# Changing a nanobody against a Planomicrobium IDEAL domain-containing protein

The target is an IDEAL domain-containing protein from an unclassified Planomicrobium.

Target sequence: MKEEGAMRSWAEELELENQLYTSQLNHFERNRAELNLKKLILTEIMVSHRDDSTYNSETFKAHFRLDQIAAKLKHLQSEEQVKMEEELLQKLYYNTLVLDRIKTISR

Starting nanobody, numbered sequentially along the chain: QVQLVESGGGLVQAGGSLRLSCAASGFSVRYSLMYWYRQAPGKEREWVAAIFTALGIIEYADSVKGRFTISRDNAKNTVYLQMNSLKPEDTAVYYCYVHQSGSYWGQGTQVTVSA

Predicted complex (target, then binder):
């Protein structure tokens, strides 16, 4: 009884941690997807208007801050970012293994 | 609201193949440790396979290694179990399972392998 209550409390803590880890991972995934799409759209417009005398690509890039988009995307794809996300995934995986065992015992 | 729905079971001759599906809702399979279990008549439920997609972790029970393949389609939020070289011993109800703020089981899908 006391041990079951303590394990239920620990399970709740691990579940909250996993909600946080999942939220962080989803945020990175959505951010990469959004930045990739912005980059794609902007570069396609630049290509399709390259022969338009009323179009200035440097002004267009500056207006939408394409260099900042590219730099942020490069950071989100860096080895450091990948390693950090893998550490979150590992913590999420380990917590899940423990949660499965606790739920089996608490039955 | 977490739900798991298995499908793809049926009757098949020994040596045949089936592909089971587990459609998930209420959570993302991408960041979840997903399992297949099975329960033969008169036996306890036994683990078959597990997948944690984001780390590429895939594990199988010894009895199915080389014959079964677990996979997923994140866009469809679905996990699969490809069962090849089926044996009468594989006859069971197959269940998909996840831990997500609780333990969730699907309703199961019957697989029957005739000699």
């Amino acid at each position: 009884m006391k041990e079951e209550g303590a394990m239920r409390s620990w399970a709740e803590e691990l579940e909250l941690e996993n909600q946080l880890y999942t939220s962080q991972l989803n945020h990175f995934e959505r951010n990469r997807a959004e930045l990739n799409l912005k980059k794609l759209i902007l570069t396609e417009i630049m290509v399709s208007h390259r022969d338009d005398s009323t179009y200035n690509s440097e002004t267009f890039k500056a207006h939408f801050r394409l260099d900042q988009i590219a730099a942020k995307l490069k950071h989100l794809q860096s080895e450091e970012q990948v390693k950090m996300e893998e550490e979150l995934l590992q913590k999420l995986y380990y917590n899940t293994l423990v949660l499965d065992r606790i739920k089996t015992i608490s039955r | 609201q977490v739900q798991l729905v298995e499908s793809g079971g049926g009757l098949v001759q020994a040596g045949g193949s089936l592909r089971l599906s587990c459609a998930a809702s209420g959570f993302s399979v991408r960041y979840s440790l997903m399992y297949w279990y099975r329960q033969a008549p008169g036996k306890e439920r036994e683990w078959v396979a597990a997948i944690f997609t984001a780390l590429g972790i895939i594990e199988y029970a010894d009895s199915v290694k080389g014959r079964f393949t677990i996979s997923r389609d994140n866009a469809k939020n679905t996990v699969y179990l490809q069962m090849n070289s089926l044996k009468p011993e594989d006859t069971a109800v197959y269940y998909c399972y996840v831990h997500q703020s609780g333990s969730y089981w699907g309703q199961g899908t019957q697989v029957t392998v005739s000699a």

All structures and shifts in binding described here are computed predictions, with no measurement to confirm them.

## Mutant 1: L55I

The starting nanobody is the first template, the best design so far and the basis for comparison. It has no reliable modelled pose, so its contacts are unknown. L55I moves the side-chain branch of CDR2 Leu55 closer to the backbone.

Predicted affinity is lower, and Leu55 stays. The mutant's pose is also uncertain, so contacts cannot explain the result.

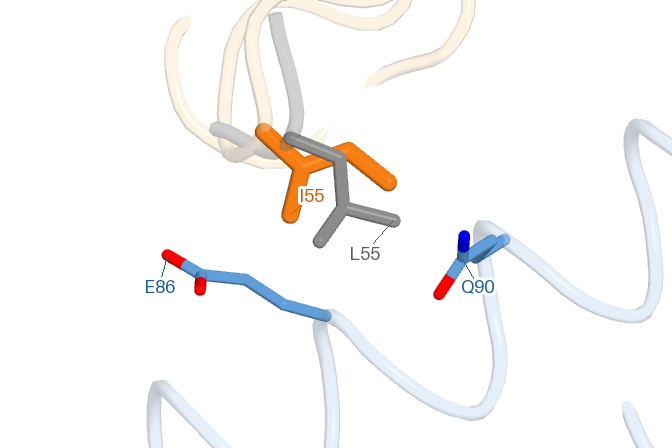
L55I near target Glu86 and Gln90, with the old binder laid onto the new pose, the old side chain gray, the new one orange and target residues blue. Here and below, any dashes link polar atoms that lie close in one sampled model; the description keeps to bonds found in a majority of the models.

## Mutant 2: R30E and G102H

R30E reverses the charge of Arg30 in CDR1, while G102H puts a ring on Gly102 in CDR3.

The pair gives a predicted loss and is dropped. No dependable pose emerges, and the effects of the two changes cannot be separated.

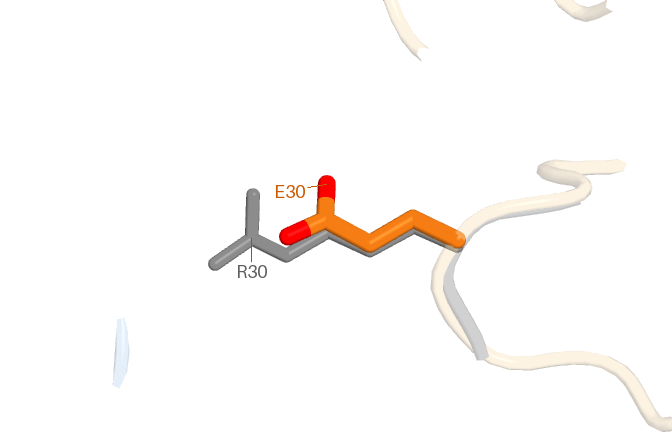
R30E, with the old binder laid onto the new pose and no target residue close enough to draw.

## Mutant 3: I57G

I57G removes the hydrophobic side chain of CDR2 Ile57 and frees the backbone.

This mutant is expected to be a weaker binder and is set aside. Lost bulk or a looser loop could be responsible, though its placement is too uncertain to tell.

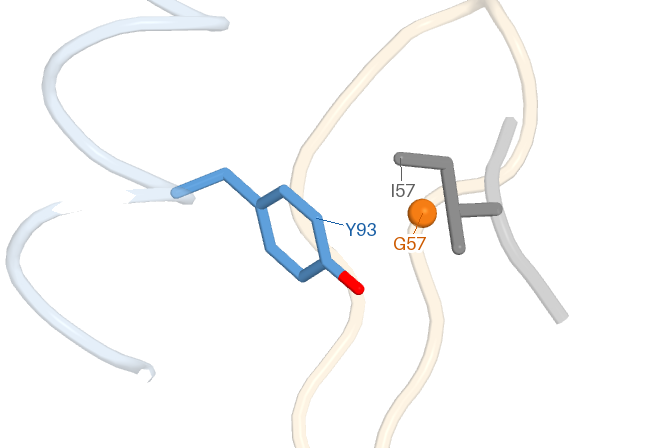
I57G beside target Tyr93.

## Mutant 4: I57T

Binder Ile57 now becomes threonine, which is smaller and more polar but also branches at the beta carbon.

Predicted affinity is about the same, so the template keeps isoleucine. Contacts remain unresolved, but the contrast with glycine suggests that a compact, branched side chain is useful here.

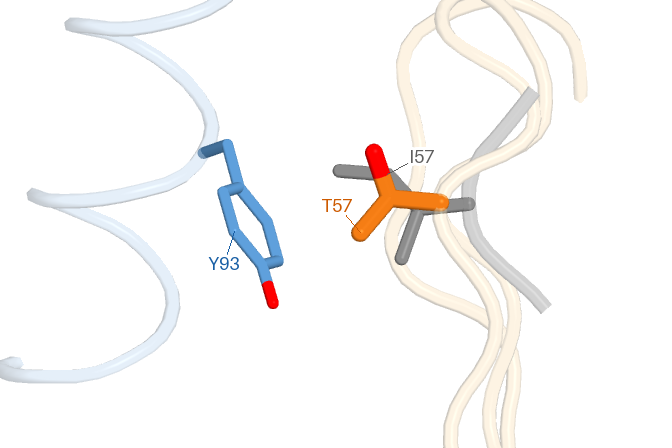
I57T beside target Tyr93.

## Mutant 5: Y97E

In CDR3, Y97E exchanges the aromatic ring of Tyr97 for a flexible, negatively charged side chain.

The result is a predicted loss, and Tyr97 remains. Without a trustworthy pose, the cost could lie in either the missing ring or the added charge.

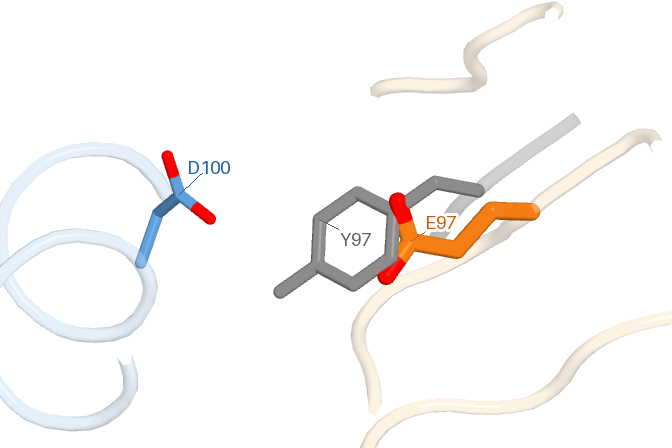
Y97E near target Asp100.

## Mutant 6: G102E

G102E adds an acidic side chain at Gly102 of CDR3.

Predicted affinity is essentially unchanged, and the change is not kept. The position seems to tolerate glutamate, although no contacts can be assigned.

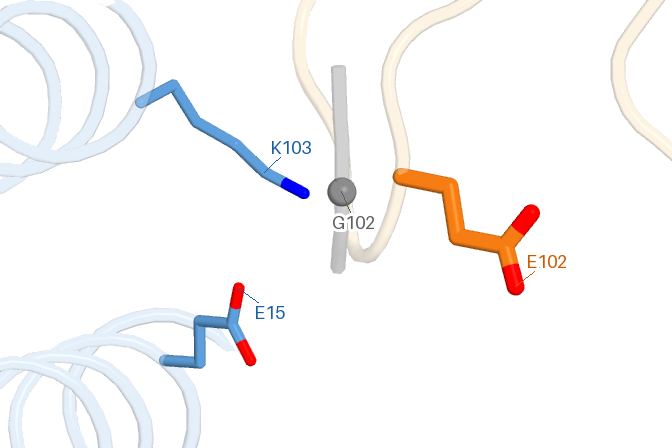
G102E with target Glu15 and Lys103.

## Mutant 7: H99D

H99D replaces the imidazole ring of CDR3 His99 with a short acidic group.

A weaker binder is expected, so His99 stays. Aspartate offers less packing surface and brings a negative charge, but the unsettled pose leaves the cause open.

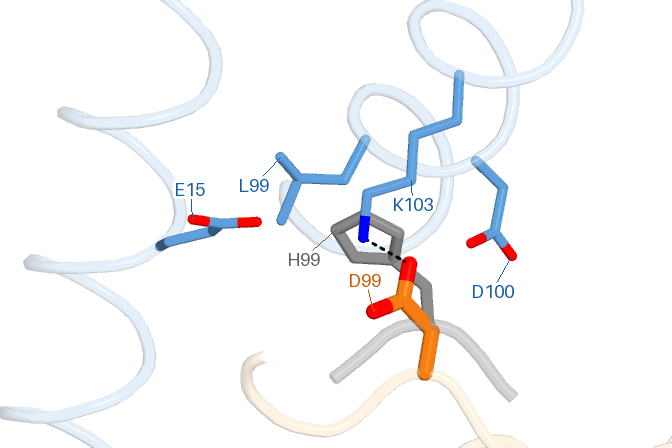
H99D with target Glu15, Leu99, Asp100 and Lys103.

## Mutant 8: S28T and Y31H

Both changes lie in CDR1. Ser28 gains a methyl group, and Tyr31 trades its phenol for a smaller imidazole.

Together they bring a predicted loss, leaving the template as it is. There is no reliable interface from which to read a reason.

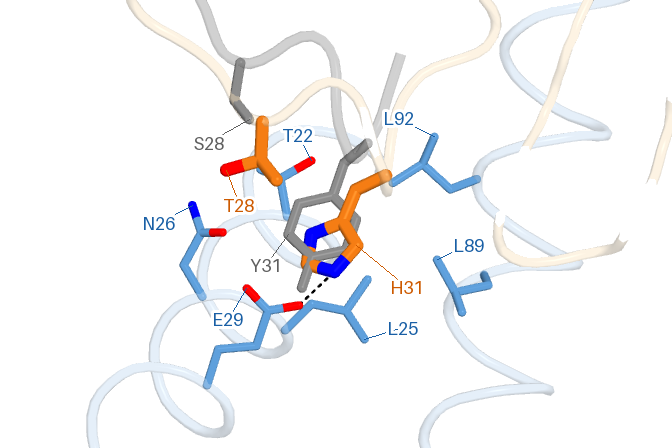
Y31H and S28T with target Thr22, Leu25, Asn26, Glu29, Leu89 and Leu92.

## Mutant 9: Y31E, L33A and F52L

In CDR1, Tyr31 becomes acidic and Leu33 shrinks to alanine. In CDR2, Phe52 gives up its ring for a leucine side chain.

Predicted affinity falls, and none of these is kept. Removing so much nonpolar surface is a plausible cause, though the mutant cannot be placed firmly on the target.

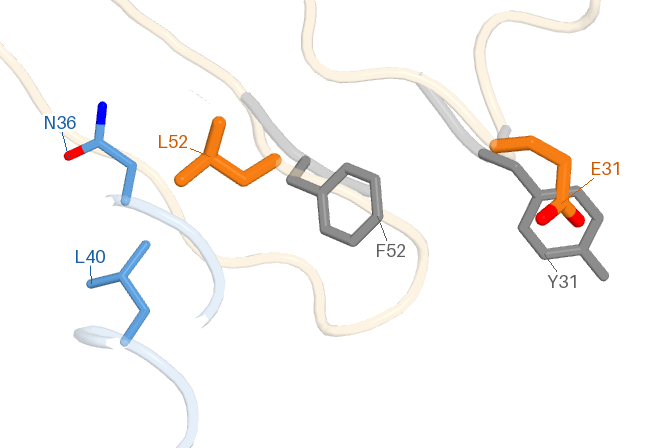
Y31E and F52L near target Asn36 and Leu40, with the old binder laid onto the new pose.

## Mutant 10: S28T, Y31H and T53A

The CDR1 changes of mutant 8 return with T53A, which trims Thr53 in CDR2. The old residues have no known contacts.

This combination yields a predicted gain and becomes the template, now with a credible pose. Binder His31 rests against target Leu25, Glu29 and Leu89 and hydrogen-bonds to Glu29, so its ring seems suited to a partly nonpolar, partly acidic helical surface. Binder Thr28 only grazes target Asn26, and binder Ala53 makes no lasting contact.

T53A is the only difference from mutant 8, so it tips the balance in this background. It may act indirectly, by altering how CDR2 sits.

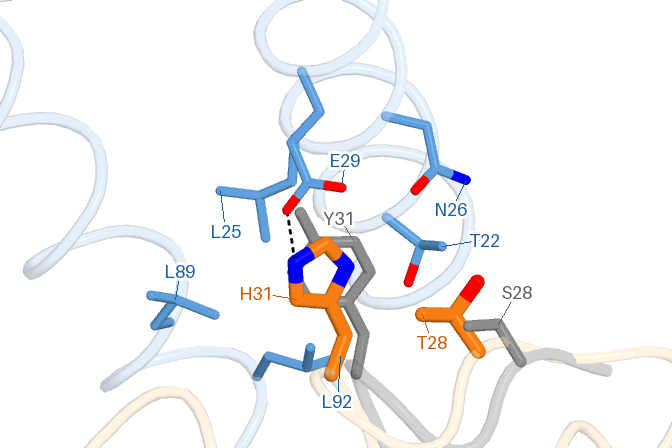
Y31H and S28T with target Thr22, Leu25, Asn26, Glu29, Leu89 and Leu92.

## Mutant 11: I57M

In the new template, binder Ile57 lies against target Tyr93. I57M substitutes a longer, unbranched hydrophobic chain.

Predicted affinity is lower, and Ile57 is retained. The pose becomes uncertain again. Taken with glycine and threonine on the earlier template, this suggests that beta-branched shape matters more here than hydrophobicity alone.

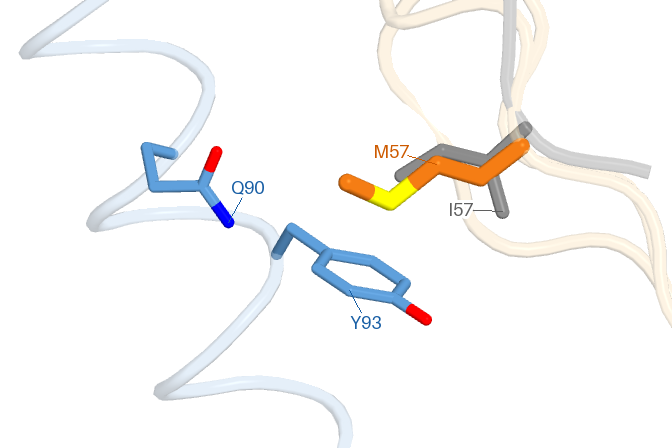
I57M with target Gln90 and Tyr93.

## Mutant 12: E59Q, H99Y and S101L

E59Q neutralizes CDR2 Glu59, which brushes target Tyr93. H99Y enlarges CDR3 His99, which hydrogen-bonds to target Glu15 and Asp100 and packs against Glu15, Leu99 and Lys103. S101L removes the hydroxyl of CDR3 Ser101, a residue hydrogen-bonded to target Gln19.

The mutant is expected to be a weaker binder and is discarded. It has no well-defined pose. Disrupted polar contacts along CDR3 could explain this, but no single change can be blamed.

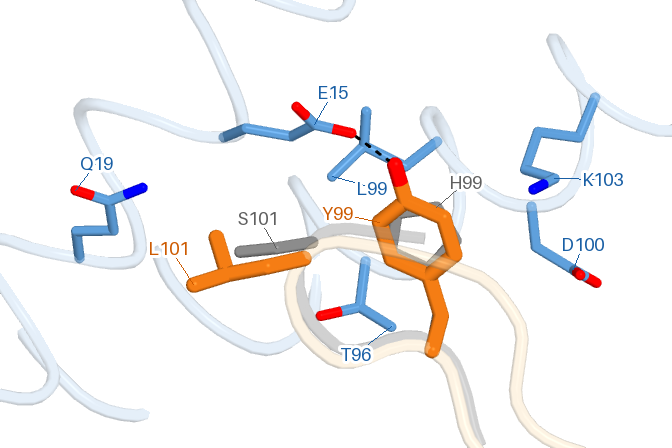
H99Y and S101L with target Glu15, Gln19, Thr96, Leu99, Asp100 and Lys103.

## Mutant 13: A54G and I58T

A54G removes the methyl group of CDR2 Ala54, which sits against target Leu89. I58T makes CDR2 Ile58, which has no consistent target contact, more polar.

The predicted gain is large, and both changes enter the template. Binder Gly54 only skims target Leu89, and binder Thr58 has no steady partner.

Contacts shift elsewhere. Binder Arg30 gains a salt bridge to target Glu85 while nearing the like-charged target Arg32. Binder His31 picks up target Thr22 and leaves Leu89. Hydrogen bonds from binder Tyr97 to target Asp100 and from binder His99 to target Glu15 disappear. The pair may let the nanobody settle differently on the helices, though neither change is tested alone.

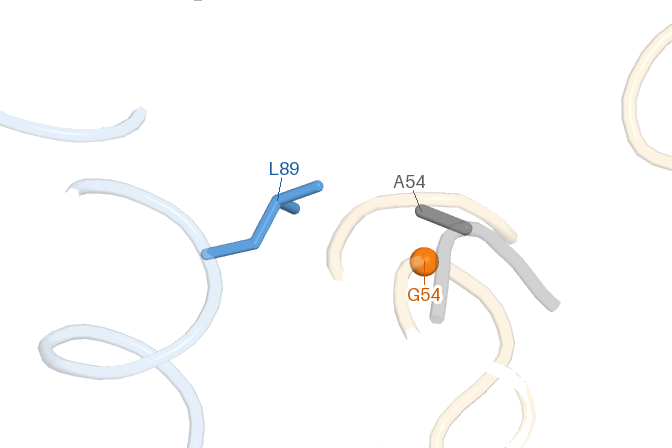
A54G beside target Leu89.

## Mutant 14: S101Y

S101Y puts a large aromatic side chain in place of CDR3 Ser101, which has no persistent target contact in this template.

Predicted affinity is higher, and the change is carried forward. Tyr101 finds no stable partner either, but its binder neighbour Gln100 now packs against target Thr96. The benefit may therefore come from an adjustment of the loop.

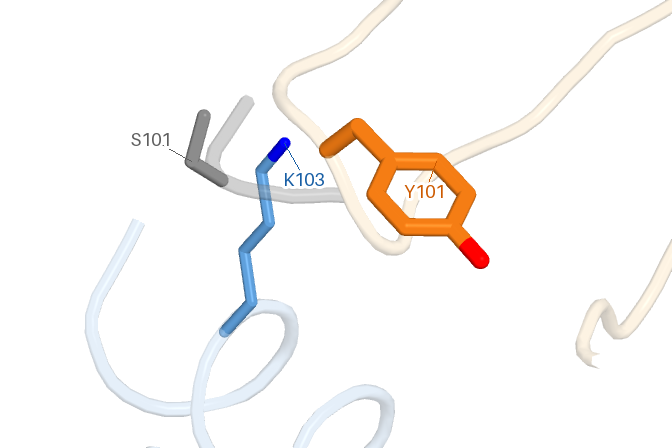
S101Y with target Lys103.

## Mutant 15: H31W and S103D

H31W enlarges CDR1 His31, which touches target Thr22, Leu25, Glu29 and Leu92 and hydrogen-bonds to Glu29. S103D puts a charge on CDR3 Ser103, which hydrogen-bonds to target Lys103.

A large predicted loss follows, and the template stands. Binder Trp31 trades target Leu92 for Leu89, and its hydrogen bond moves from Glu29 to Asn26. Binder Asp103 leaves target Lys103 for a salt bridge with Arg107. Binder Arg30 moves away from target Arg32 but also loses its bridge to Glu85.

The bulkier ring may displace CDR1, although the two changes are not separated. A new salt bridge does not guarantee a better design.

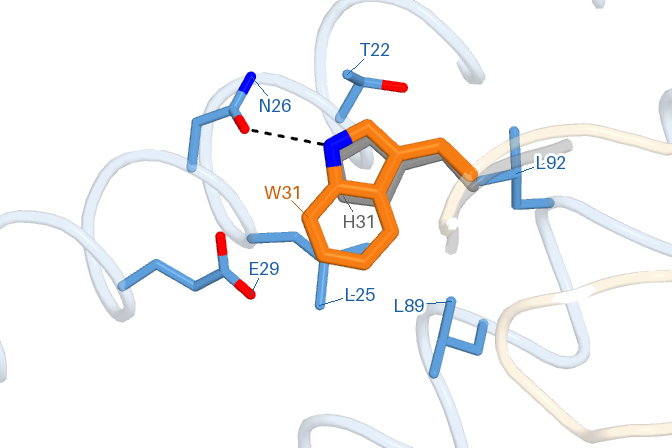
H31W with target Thr22, Leu25, Asn26, Glu29, Leu89 and Leu92.

## Mutant 16: L33Y and H99D

L33Y adds bulk at CDR1 Leu33, which contacts target Thr96. H99D places an acid at CDR3 His99, which hydrogen-bonds to target Asp100 and leans on both Asp100 and Lys103.

Predicted affinity is far lower, so both are rejected. No convincing pose remains. Repulsion from target Asp100 would fit this result and that of H99D alone, while the tyrosine may add crowding.

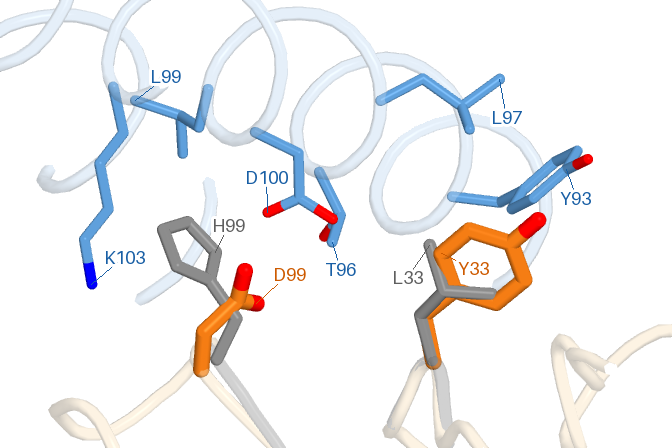
L33Y and H99D, with the mutant laid onto the template's pose, near target Tyr93, Thr96, Leu97, Leu99, Asp100 and Lys103.

## Mutant 17: R30P, L33I and L55Y

R30P replaces CDR1 Arg30, which forms salt bridges with target Glu29 and Glu85. L33I reshapes binder Leu33, which meets target Thr96. L55Y enlarges CDR2 Leu55, which nestles against target Glu86, Leu89 and Gln90.

This mutant is expected to be a much weaker binder and is not adopted. Its position on the target is unclear. Proline cannot form salt bridges and restricts the backbone, but altered packing at either leucine could also contribute.

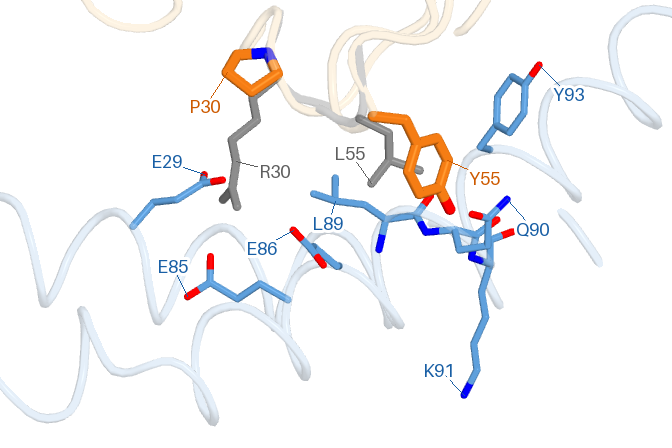
L55Y and R30P, with the mutant laid onto the template's pose, near target residues including Glu29, Glu85, Glu86, Leu89 and Gln90.

## The design with S28T, Y31H, T53A, A54G, I58T and S101Y

Mutant 14 is the best design overall. Its predicted affinity is far higher than that of the starting nanobody, and its interface is modelled with moderate confidence.

Final sequence: QVQLVESGGGLVQAGGSLRLSCAASGFTVRHSLMYWYRQAPGKEREWVAAIFAGLGITEYADSVKGRFTISRDNAKNTVYLQMNSLKPEDTAVYYCYVHQYGSYWGQGTQVTVSA

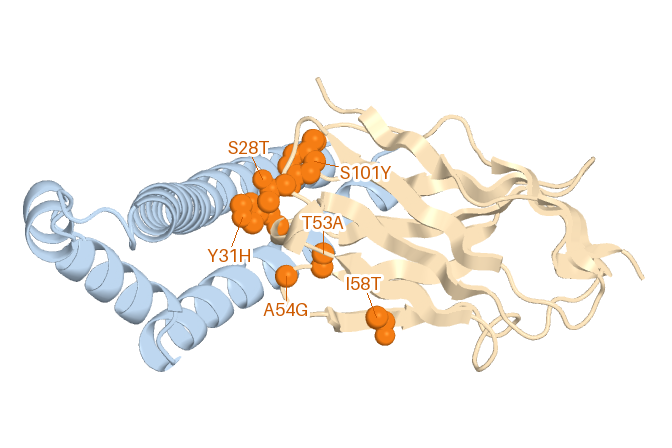
The whole final complex, with the target pale blue, the binder pale orange and the side chains that differ from the start as orange spheres.

## What this target wants from a binder

The predictions favor polar partners for the target's acidic residues. In CDR1, that means positive Arg30 facing target Glu29 and Glu85, and a modestly sized, hydrogen-bonding ring, His31, beside target Leu25, Glu29 and Leu92. Binder Tyr35 and His99 supply hydrogen bonds to target Asp100, while binder Ser103 bonds to target Lys103.

They also favor close packing along the helical surface. Binder Phe52, Leu55 and beta-branched Ile57 provide hydrophobic cover around target Leu89, Leu92 and Tyr93, and binder Leu33 and Gln100 meet target Thr96. Small residues at binder positions 53 and 54, along with Thr58 and Tyr101, accompany predicted gains despite little direct contact.

The predictions argue against acids at binder positions 97 and 99, and against glycine or methionine at 57. With less certainty, because the changes come in groups, they also disfavor replacing binder Arg30 or putting bulkier rings at 31, 33 and 99.